# Mutating a nanobody at its interface with NifU

Target, nitrogen fixation protein NifU: MSAAVDARQAGRRVEEVLDRLAATGEREACAAAEELVRVLMDFYGAGLARIVGRLGEESLRPLLEDELVASLLALHDLNPEDVQTRIARALAAADEPVEVLGFDGTSGVLRLRTENAGTGCGCAGTGAGQAVEDSLACFAPEVTRVEREPAAAPQPALLQISRRPPTPAQVP

Starting nanobody: EVQLVESGGGLVQPGRSLTLSCAASGFSILLRTMGWYRQAPGKQRELVAAIRGERTNYADSVKGRFTISRDNAKNSIYLQMNSLRPEDTALYYCAAGSLFGSPEYWGQGTQVTVSS

Here is the predicted structure of the unmutated complex.
């Protein structure tokens, strides 16, 4: 059993199994597997809810900082922190120097400005982008898409008067 | 083949109710985030309601009037729309994503028109 499993990955693996069963047309087996998953998740979720409900803020905080525990709580919708706090936690854990420009809770789009976007050609290193997305999957799975903007260069306000509204990203 | 099929749209008077249904085939909805979205003419598609497990989330404009629900045995979700208003007029889409993911599958939409 892998120790690095997060809620998004765990959900994907279960979805893949359930989808394979659905594709076979074996309706009774598929229904039984779905019931098994539901019963286990309900049982563990109820236990976690009681644990979280009995902990004070000081005892709970180290648990909310742990990627695996935070991911488990996210799976059961039991993390008491708001999404902005959880985004900040994810970014701190990823140790990426970014400024948060905003989060659209409807679309799930998080907009970031990277501090090193304007320092030259950094096109070979993609590991930092992966670390942020991996951390967000644990702490703030509501974030489904990350958009990075380079550090803003001063621009004259010439010829930018008639812009169409941007097309929104699809909402989760 | 993966498919989402919406039904239940129609023309109704303000203050009345409708129930939308969405049946999924080719995949299981059990661990997916399922949702209803709507798009009025000339406007951007917006989330109306989402359901993940037992947790529901609603747009502010519909809280208290709309209820999303799911029936895992029928692999379906529903949207109960009460106290309908003219501004609820839109094409309503069913969508499915991974547990926390953005929508990956979309239905064709069912039209809801609220008019005197």
């Amino acid at each position: 059993m892998s120790a690095a499993v997060d809620a998004r990955q765990a959900g994907r693996r279960v979805e893949e199994v359930l989808d394979r069963l659905a594709a076979t047309g074996e309706r009774e087996a598929c229904a039984a597997a779905e019931e098994l998953v539901r019963v286990l998740m309900d049982f563990y979720g109820a236990g976690l809810a009681r644990i979280v409900g009995r902990l004070g803020e000081e005892s709970l905080r180290p648990l909310l900082e742990d990627e695996l525990v935070a991911s488990l709580l996210a799976l059961h919708d039991l993390n008491p922190e708001d999404v902005q706090t959880r985004i900040a936690r994810a970014l701190a854990a990823a140790d990426e120097p970014v400024e948060v420009l905003g989060f659209d809770g409807t679309s799930g789009v998080l907009r970031l400005r990277t501090e090193n976007a304007g320092t030259g050609c950094g096109c070979a290193g993609t590991g930092a982008g992966q670390a942020v997305e991996d951390s967000l999957a644990c702490f703030a799975p509501e974030v489904t898409r990350v958009e990075r903007e380079p550090a803003a260069a001063p621009q004259p306000a010439l010829l930018q008067i008639s812009r169409r509204p941007p097309t929104p990203a699809q909402v989760p | 083949e993966v498919q989402l099929v919406e039904s239940g749209g129609g023309l109704v008077q303000p203050g009345r109710s409708l129930t939308l249904s969405c049946a999924a085939s080719g995949f299981s909805i059990l661990l997916r985030t399922m949702g209803w979205y709507r798009q009025a003419p000339g406007k951007q598609r917006e989330l109306v309601a989402a359901i993940r497990g037992e947790r529901t989330n609603y747009a502010d404009s519909v809280k208290g009037r709309f209820t999303i629900s799911r029936d895992n045995a029928k692999n379906s979700i529903y949207l109960q729309m009460n106290s309908l208003r003219p501004e609820d007029t839109a094409l309503y889409y069913c969508a499915a994503g991974s547990l926390f993911g953005s929508p990956e599958y979309w239905g064709q939409g069912t039209q809801v028109t609220v008019s005197s």

The site was largely helical. The binder's CDR1 loop lay on a hydrophobic patch of target Val14, Leu18, Val37 and Met41, bordered by acidic Glu15, Asp19 and Glu34. CDR2 reached target Asp77, while CDR3 lay against target Ala7, Arg8 and Leu75. Numbering runs sequentially along each chain and follows no antibody scheme. Every structure and binding call here came from prediction, and none was measured.

## CDR1 and CDR3 on the helical face

The first variant combined L30V and S98N. Binder Leu30 had rested on target Leu18, Glu34 and Val37, and binder Ser98 had hydrogen-bonded to target Glu15. The complex was predicted to be looser than with the starting design, which stayed the lead. No reliable pose emerged. The shorter valine may have fallen short of the patch, but the two mutations were not separated.

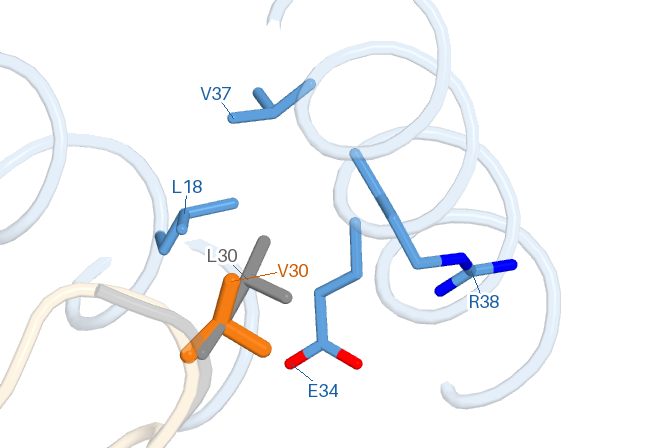
L30V laid onto the earlier pose near target Leu18, Glu34, Val37 and Arg38, with the old side chain gray, the new one orange and target residues blue. Only one of the repeated predictions is pictured each time, with dashes for its possible hydrogen bonds; a bond that most other predictions lack is treated as absent in the text.

L30F, on its own, exchanged the same leucine for an aromatic ring. The predicted call was enhanced binding, and this became the current lead. Phe30 lay against target Glu34, Val37 and Arg38, while binder Ser28 and Leu31 picked up target Leu18. The larger flat side chain probably filled the patch more completely.

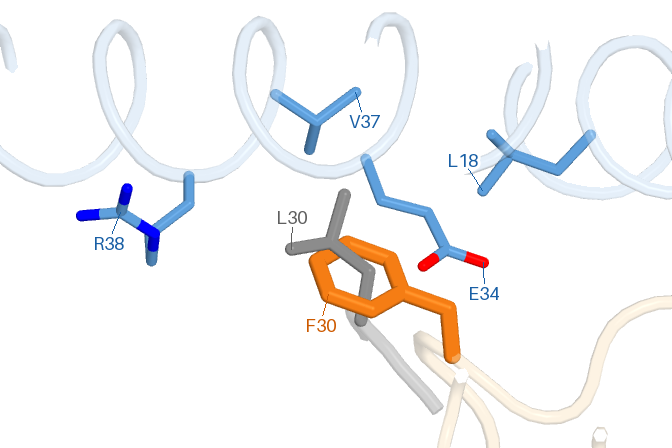
L30F beside target Leu18, Glu34, Val37 and Arg38.

F100Y added a hydroxyl to a CDR3 ring that had touched target Ala7, Arg8, Gly11, Ser71 and Ala137. The variant was expected to bind about as avidly as the current lead and was not kept. Tyr100 occupied much the same spot, trading target Gly11 and Ala137 for Cys138, which suggested that either ring fitted.

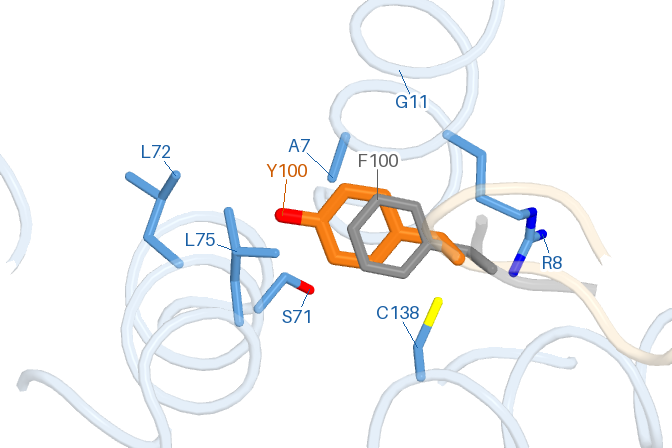
F100Y among target Ala7, Arg8, Gly11, Ser71 and Cys138.

S98R and P103R put two arginines in CDR3, where Ser98 had only grazed target Arg12 and Glu15 and Pro103 had made no lasting contact. With both in place, the target was engaged better in the model, and both were carried forward. Arg98 lay against target Glu15 and Arg12, despite the latter's like charge, while Arg103 and binder Tyr37 met target Thr144. Longer reach may have helped, though neither mutation could be credited alone.

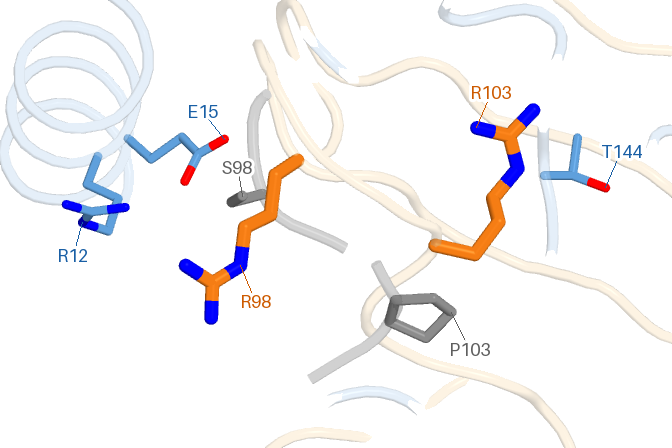
S98R and P103R with target Arg12, Glu15 and Thr144.

## The hydrophobic patch and the CDR2 edge

F30P and R55T came together. Binder Phe30 had covered target Leu18, Glu34 and Val37, and binder Arg55 had formed a salt bridge with target Asp77. The pair left a far weaker predicted binder and was dropped. The variant could not be placed with confidence. Proline plausibly both uncovered the patch and distorted CDR1, although losing the arginine may have contributed.

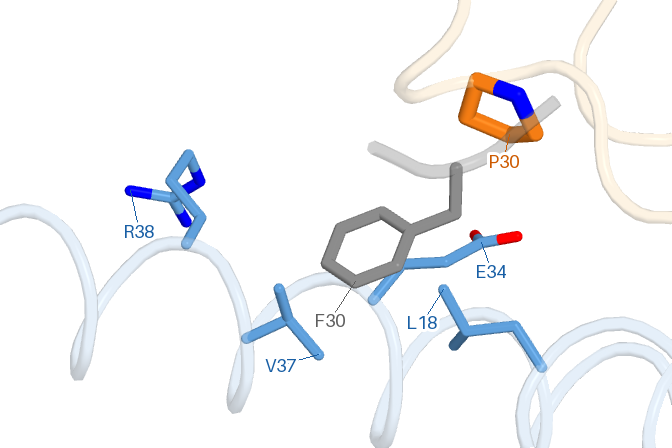
F30P near target Leu18, Glu34, Val37 and Arg38.

G53F and E54R changed two CDR2 residues that had no steady hold on the target. The resulting complex was predicted to be tighter, and the variant became the current lead. The pose shifted, with Phe53 settling on target Met41 and Leu75 and Arg54 forming a salt bridge to target Asp42. Covering nonpolar surface and reversing a negative charge near an aspartate were both plausible gains.

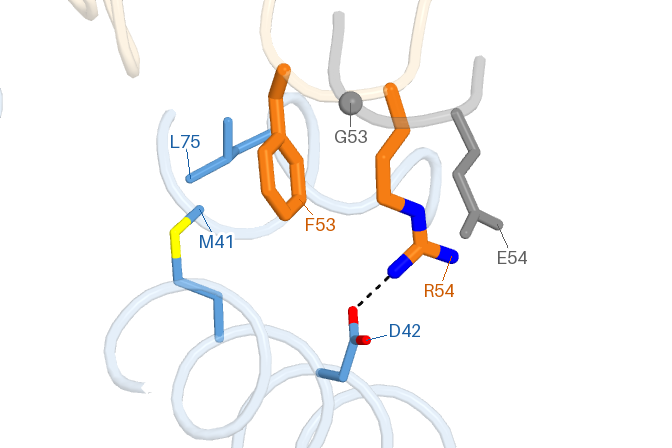
G53F and E54R with target Met41, Asp42 and Leu75.

## The CDR3 flank and neighbouring loops

R103N replaced a binder arginine that by now only brushed target Thr144. The predicted call was essentially no change in binding, so Arg103 stayed. Asn103 brushed the same threonine, suggesting that this peripheral position needed no charge in the shifted pose.

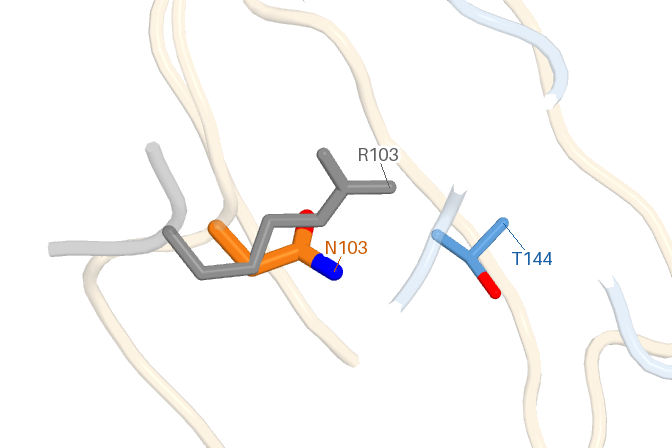
R103N next to target Thr144.

The next variant carried S28R, G97K, F100Y and S102V. In CDR1, Ser28 had touched target Leu18 and made a backbone hydrogen bond to target Asp19. In CDR3, Gly97 had lacked a steady partner, Phe100 had sat on target Ala7, Arg8, Ser71 and Leu75, and Ser102 had hydrogen-bonded to target Asp134. This binder was expected to bind more avidly than the current lead, and it took over with all four mutations.

Arg28 kept the serine's contacts, reached target Ala22 and Cys30, and formed a salt bridge with target Glu34. Lys97 skimmed target Thr144, Tyr100 exchanged target Leu75 for Ala137 and Cys138, and Val102 leaned on target Glu133 and Asp134. The new salt bridge was an attractive explanation, but no variant isolated it.

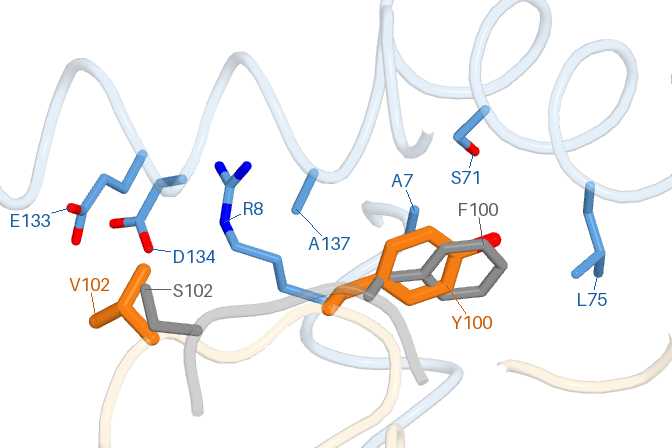
F100Y and S102V with target Ala7, Arg8, Ser71, Glu133, Asp134 and Ala137.

F53G and Y100F restored two starting residues. Binder Phe53 had covered target Met41 and Leu75, and binder Tyr100 had touched target Ala7, Arg8, Ser71, Ala137 and Cys138. With these reversions, modelled engagement was worse, and the current lead stood. Gly53 made no stable contact, whereas Phe100 stayed in much the same place. Because the two rings had been interchangeable earlier, the lost packing at position 53 was the likelier cause.

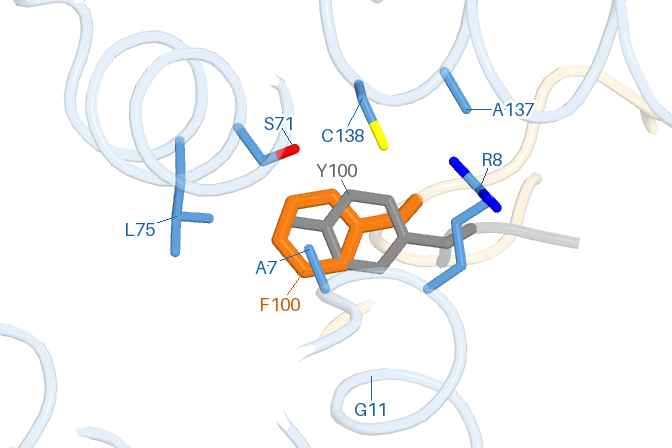
Y100F among target Ala7, Arg8, Gly11, Ser71, Ala137 and Cys138.

## The acidic rim and the patch within it

R55L and R98Y removed binder arginines that had formed salt bridges with target Glu142 and Glu15, respectively. They left an about equally good binder by prediction and were not adopted. Leu55 rested on target Asp77, and Tyr98 still lay against target Arg12 and Glu15. Binder Arg32 gained a salt bridge to that glutamate, which may have compensated.

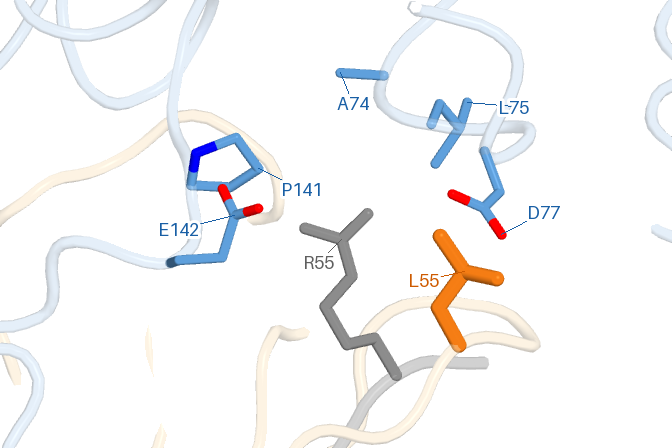
R55L near target Leu75, Asp77, Pro141 and Glu142.

F30I, F53V, R98D and L99H altered all three loops. Binder Phe30 had touched target Leu18, Glu34, Val37 and Arg38, and Phe53 had covered target Met41 and Leu75. Binder Arg98 and the Leu99 backbone had both engaged target Glu15, with the leucine also against target Leu75. The complex was predicted to be far looser than with the current lead, and the variant was set aside. No trustworthy pose was available to apportion blame. Smaller branched side chains, an aspartate facing a glutamate and a more polar residue at position 99 could all have cost something.

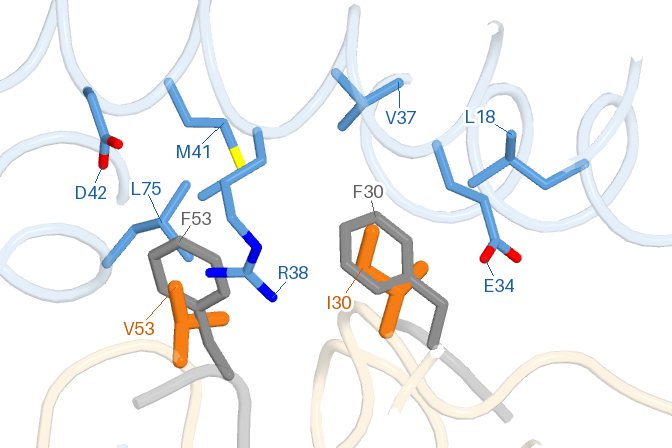
F30I and F53V with target Leu18, Glu34, Val37, Met41 and Leu75.

F30R alone put a charge in place of the ring lying on target Leu18, Glu34, Val37 and Arg38. The predicted call was greatly reduced binding, so Phe30 was retained. The model found no convincing placement. Despite the nearby acids, this position apparently needed nonpolar packing, and target Arg38 may also have repelled the arginine.

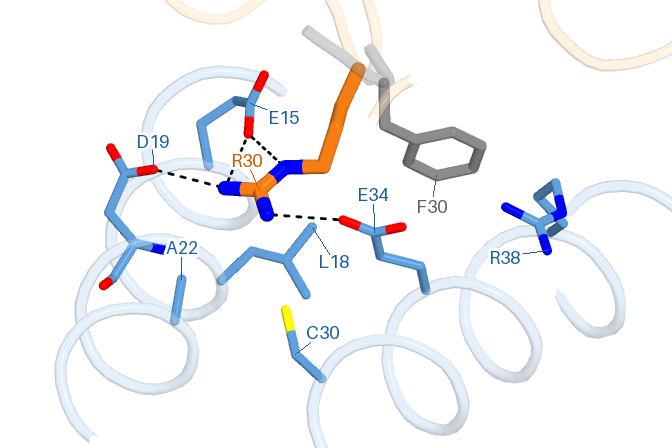
F30R near target Leu18, Asp19, Glu34 and Arg38.

## Polar contacts of CDR2 and CDR1

R54H changed the binder arginine that had paired with target Asp42 while sitting close to positively charged target Arg38. The variant was expected to bind about as avidly as the current lead, which was kept. His54 only grazed target Asp42 and His76. Either the salt bridge was worth little, or relief of the repulsion offset its loss.

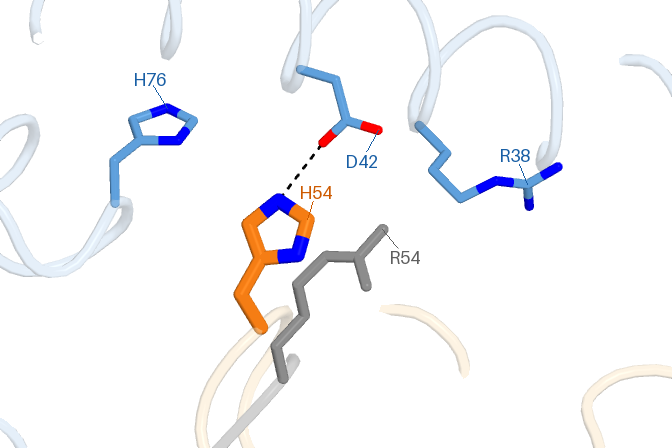
R54H beside target Arg38, Asp42 and His76.

R54H was then paired with R55N, replacing the binder's salt-bridge partners for target Asp42 and Glu142. With both in place, the target was predicted to be engaged about as well as before, and neither was carried forward. His54 touched target Arg38 and hydrogen-bonded to target Asp42, while Asn55 bonded to the backbone of target Leu75. These bonds, with new framework contacts to target Thr106, may have stood in for the charge pairs.

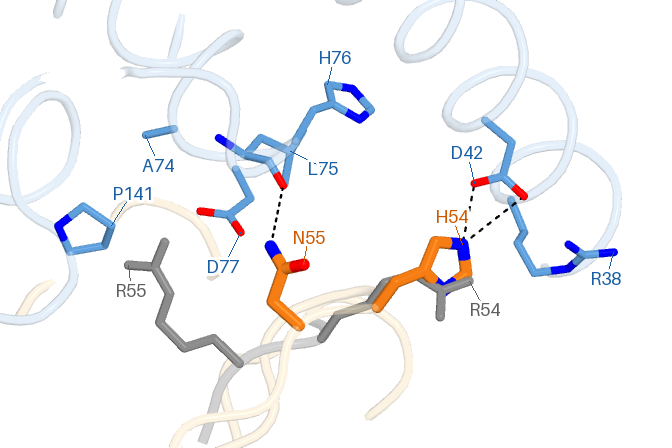
R54H and R55N with target Arg38, Asp42, Leu75 and Asp77.

R32Y and R54L followed. In CDR1, Arg32 had lain against target Glu15 and formed a salt bridge with target Asp19, while binder Arg54 had paired with target Asp42. The mutations left a far weaker predicted binder and were discarded. There was no dependable pose to inspect. Since position 54 had tolerated histidine, losing Arg32 was the likelier cause, although leucine was never tested alone.

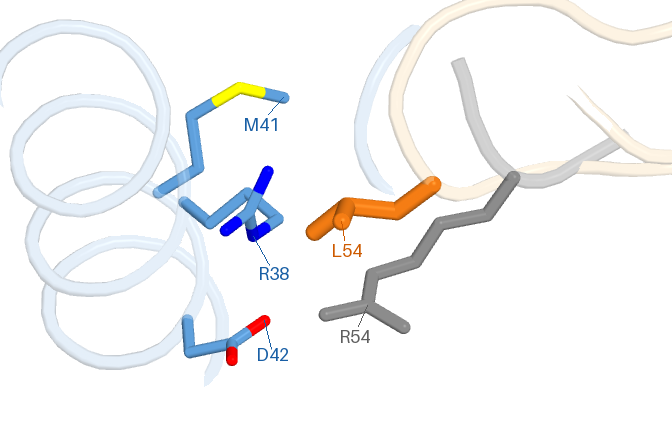
R54L near target Arg38, Met41 and Asp42.

F53Q and R55K replaced the binder's ring on target Met41 and Leu75 and its arginine paired with target Glu142. The modelled complex was about as tight as with the current lead, which stayed. Gln53 still rested on target Met41, Lys55 lightly touched target Asp77, and binder Arg32 gained a salt bridge to target Glu15. Unlike glycine, glutamine probably had enough length to preserve useful packing.

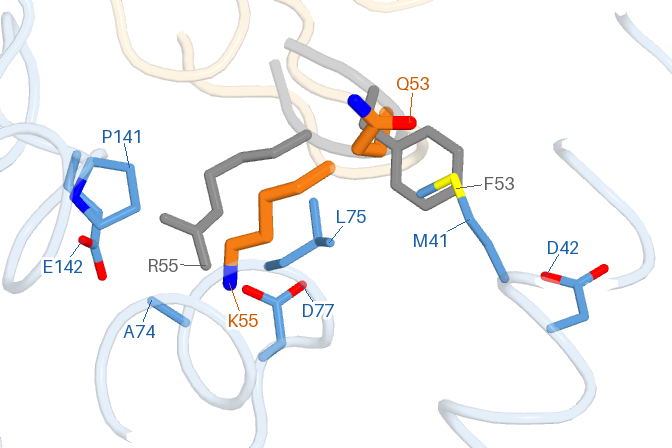
F53Q and R55K with target Met41, Leu75, Asp77 and Glu142.

## The whole interface

The best design carried S28R, L30F, G53F, E54R, G97K, S98R, F100Y, S102V and P103R. It was predicted to bind far better than the start, with a confidently modelled interface.

Final sequence: EVQLVESGGGLVQPGRSLTLSCAASGFRIFLRTMGWYRQAPGKQRELVAAIRFRRTNYADSVKGRFTISRDNAKNSIYLQMNSLRPEDTALYYCAAKRLYGVREYWGQGTQVTVSS

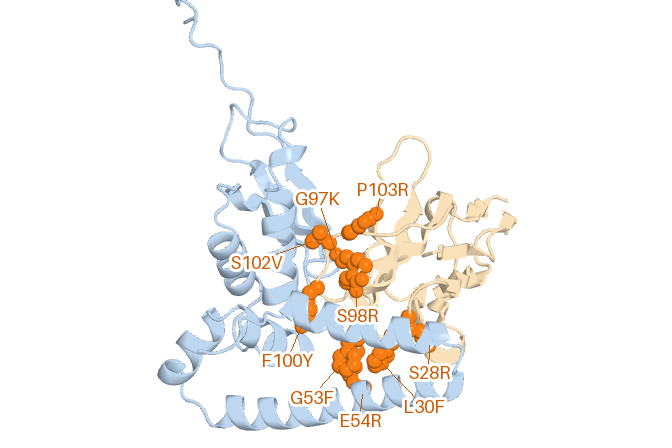
The final complex, with the target pale blue, the binder pale orange and side chains that differ from the start as orange spheres.

The predictions most clearly favored a large nonpolar ring at binder position 30, over target Leu18 and Val37, with binder Leu31 alongside. They also favored a side chain at 53 long enough to reach target Met41, and accepted phenylalanine or tyrosine at 100. On the acidic rim, the favored design paired binder Arg28 with target Glu34, Arg32 with target Asp19, and the Leu99 backbone with target Glu15, though these positions were only changed in combination. Binder positions 54, 55, 98 and 103 were more permissive, each giving up arginine in some variant without a clear predicted cost.

The clearest thing to avoid was arginine at 30. Evidence from combined mutations also argued against proline or β-branched residues there, glycine at 53, loss of Arg32, and an acidic side chain facing target Glu15.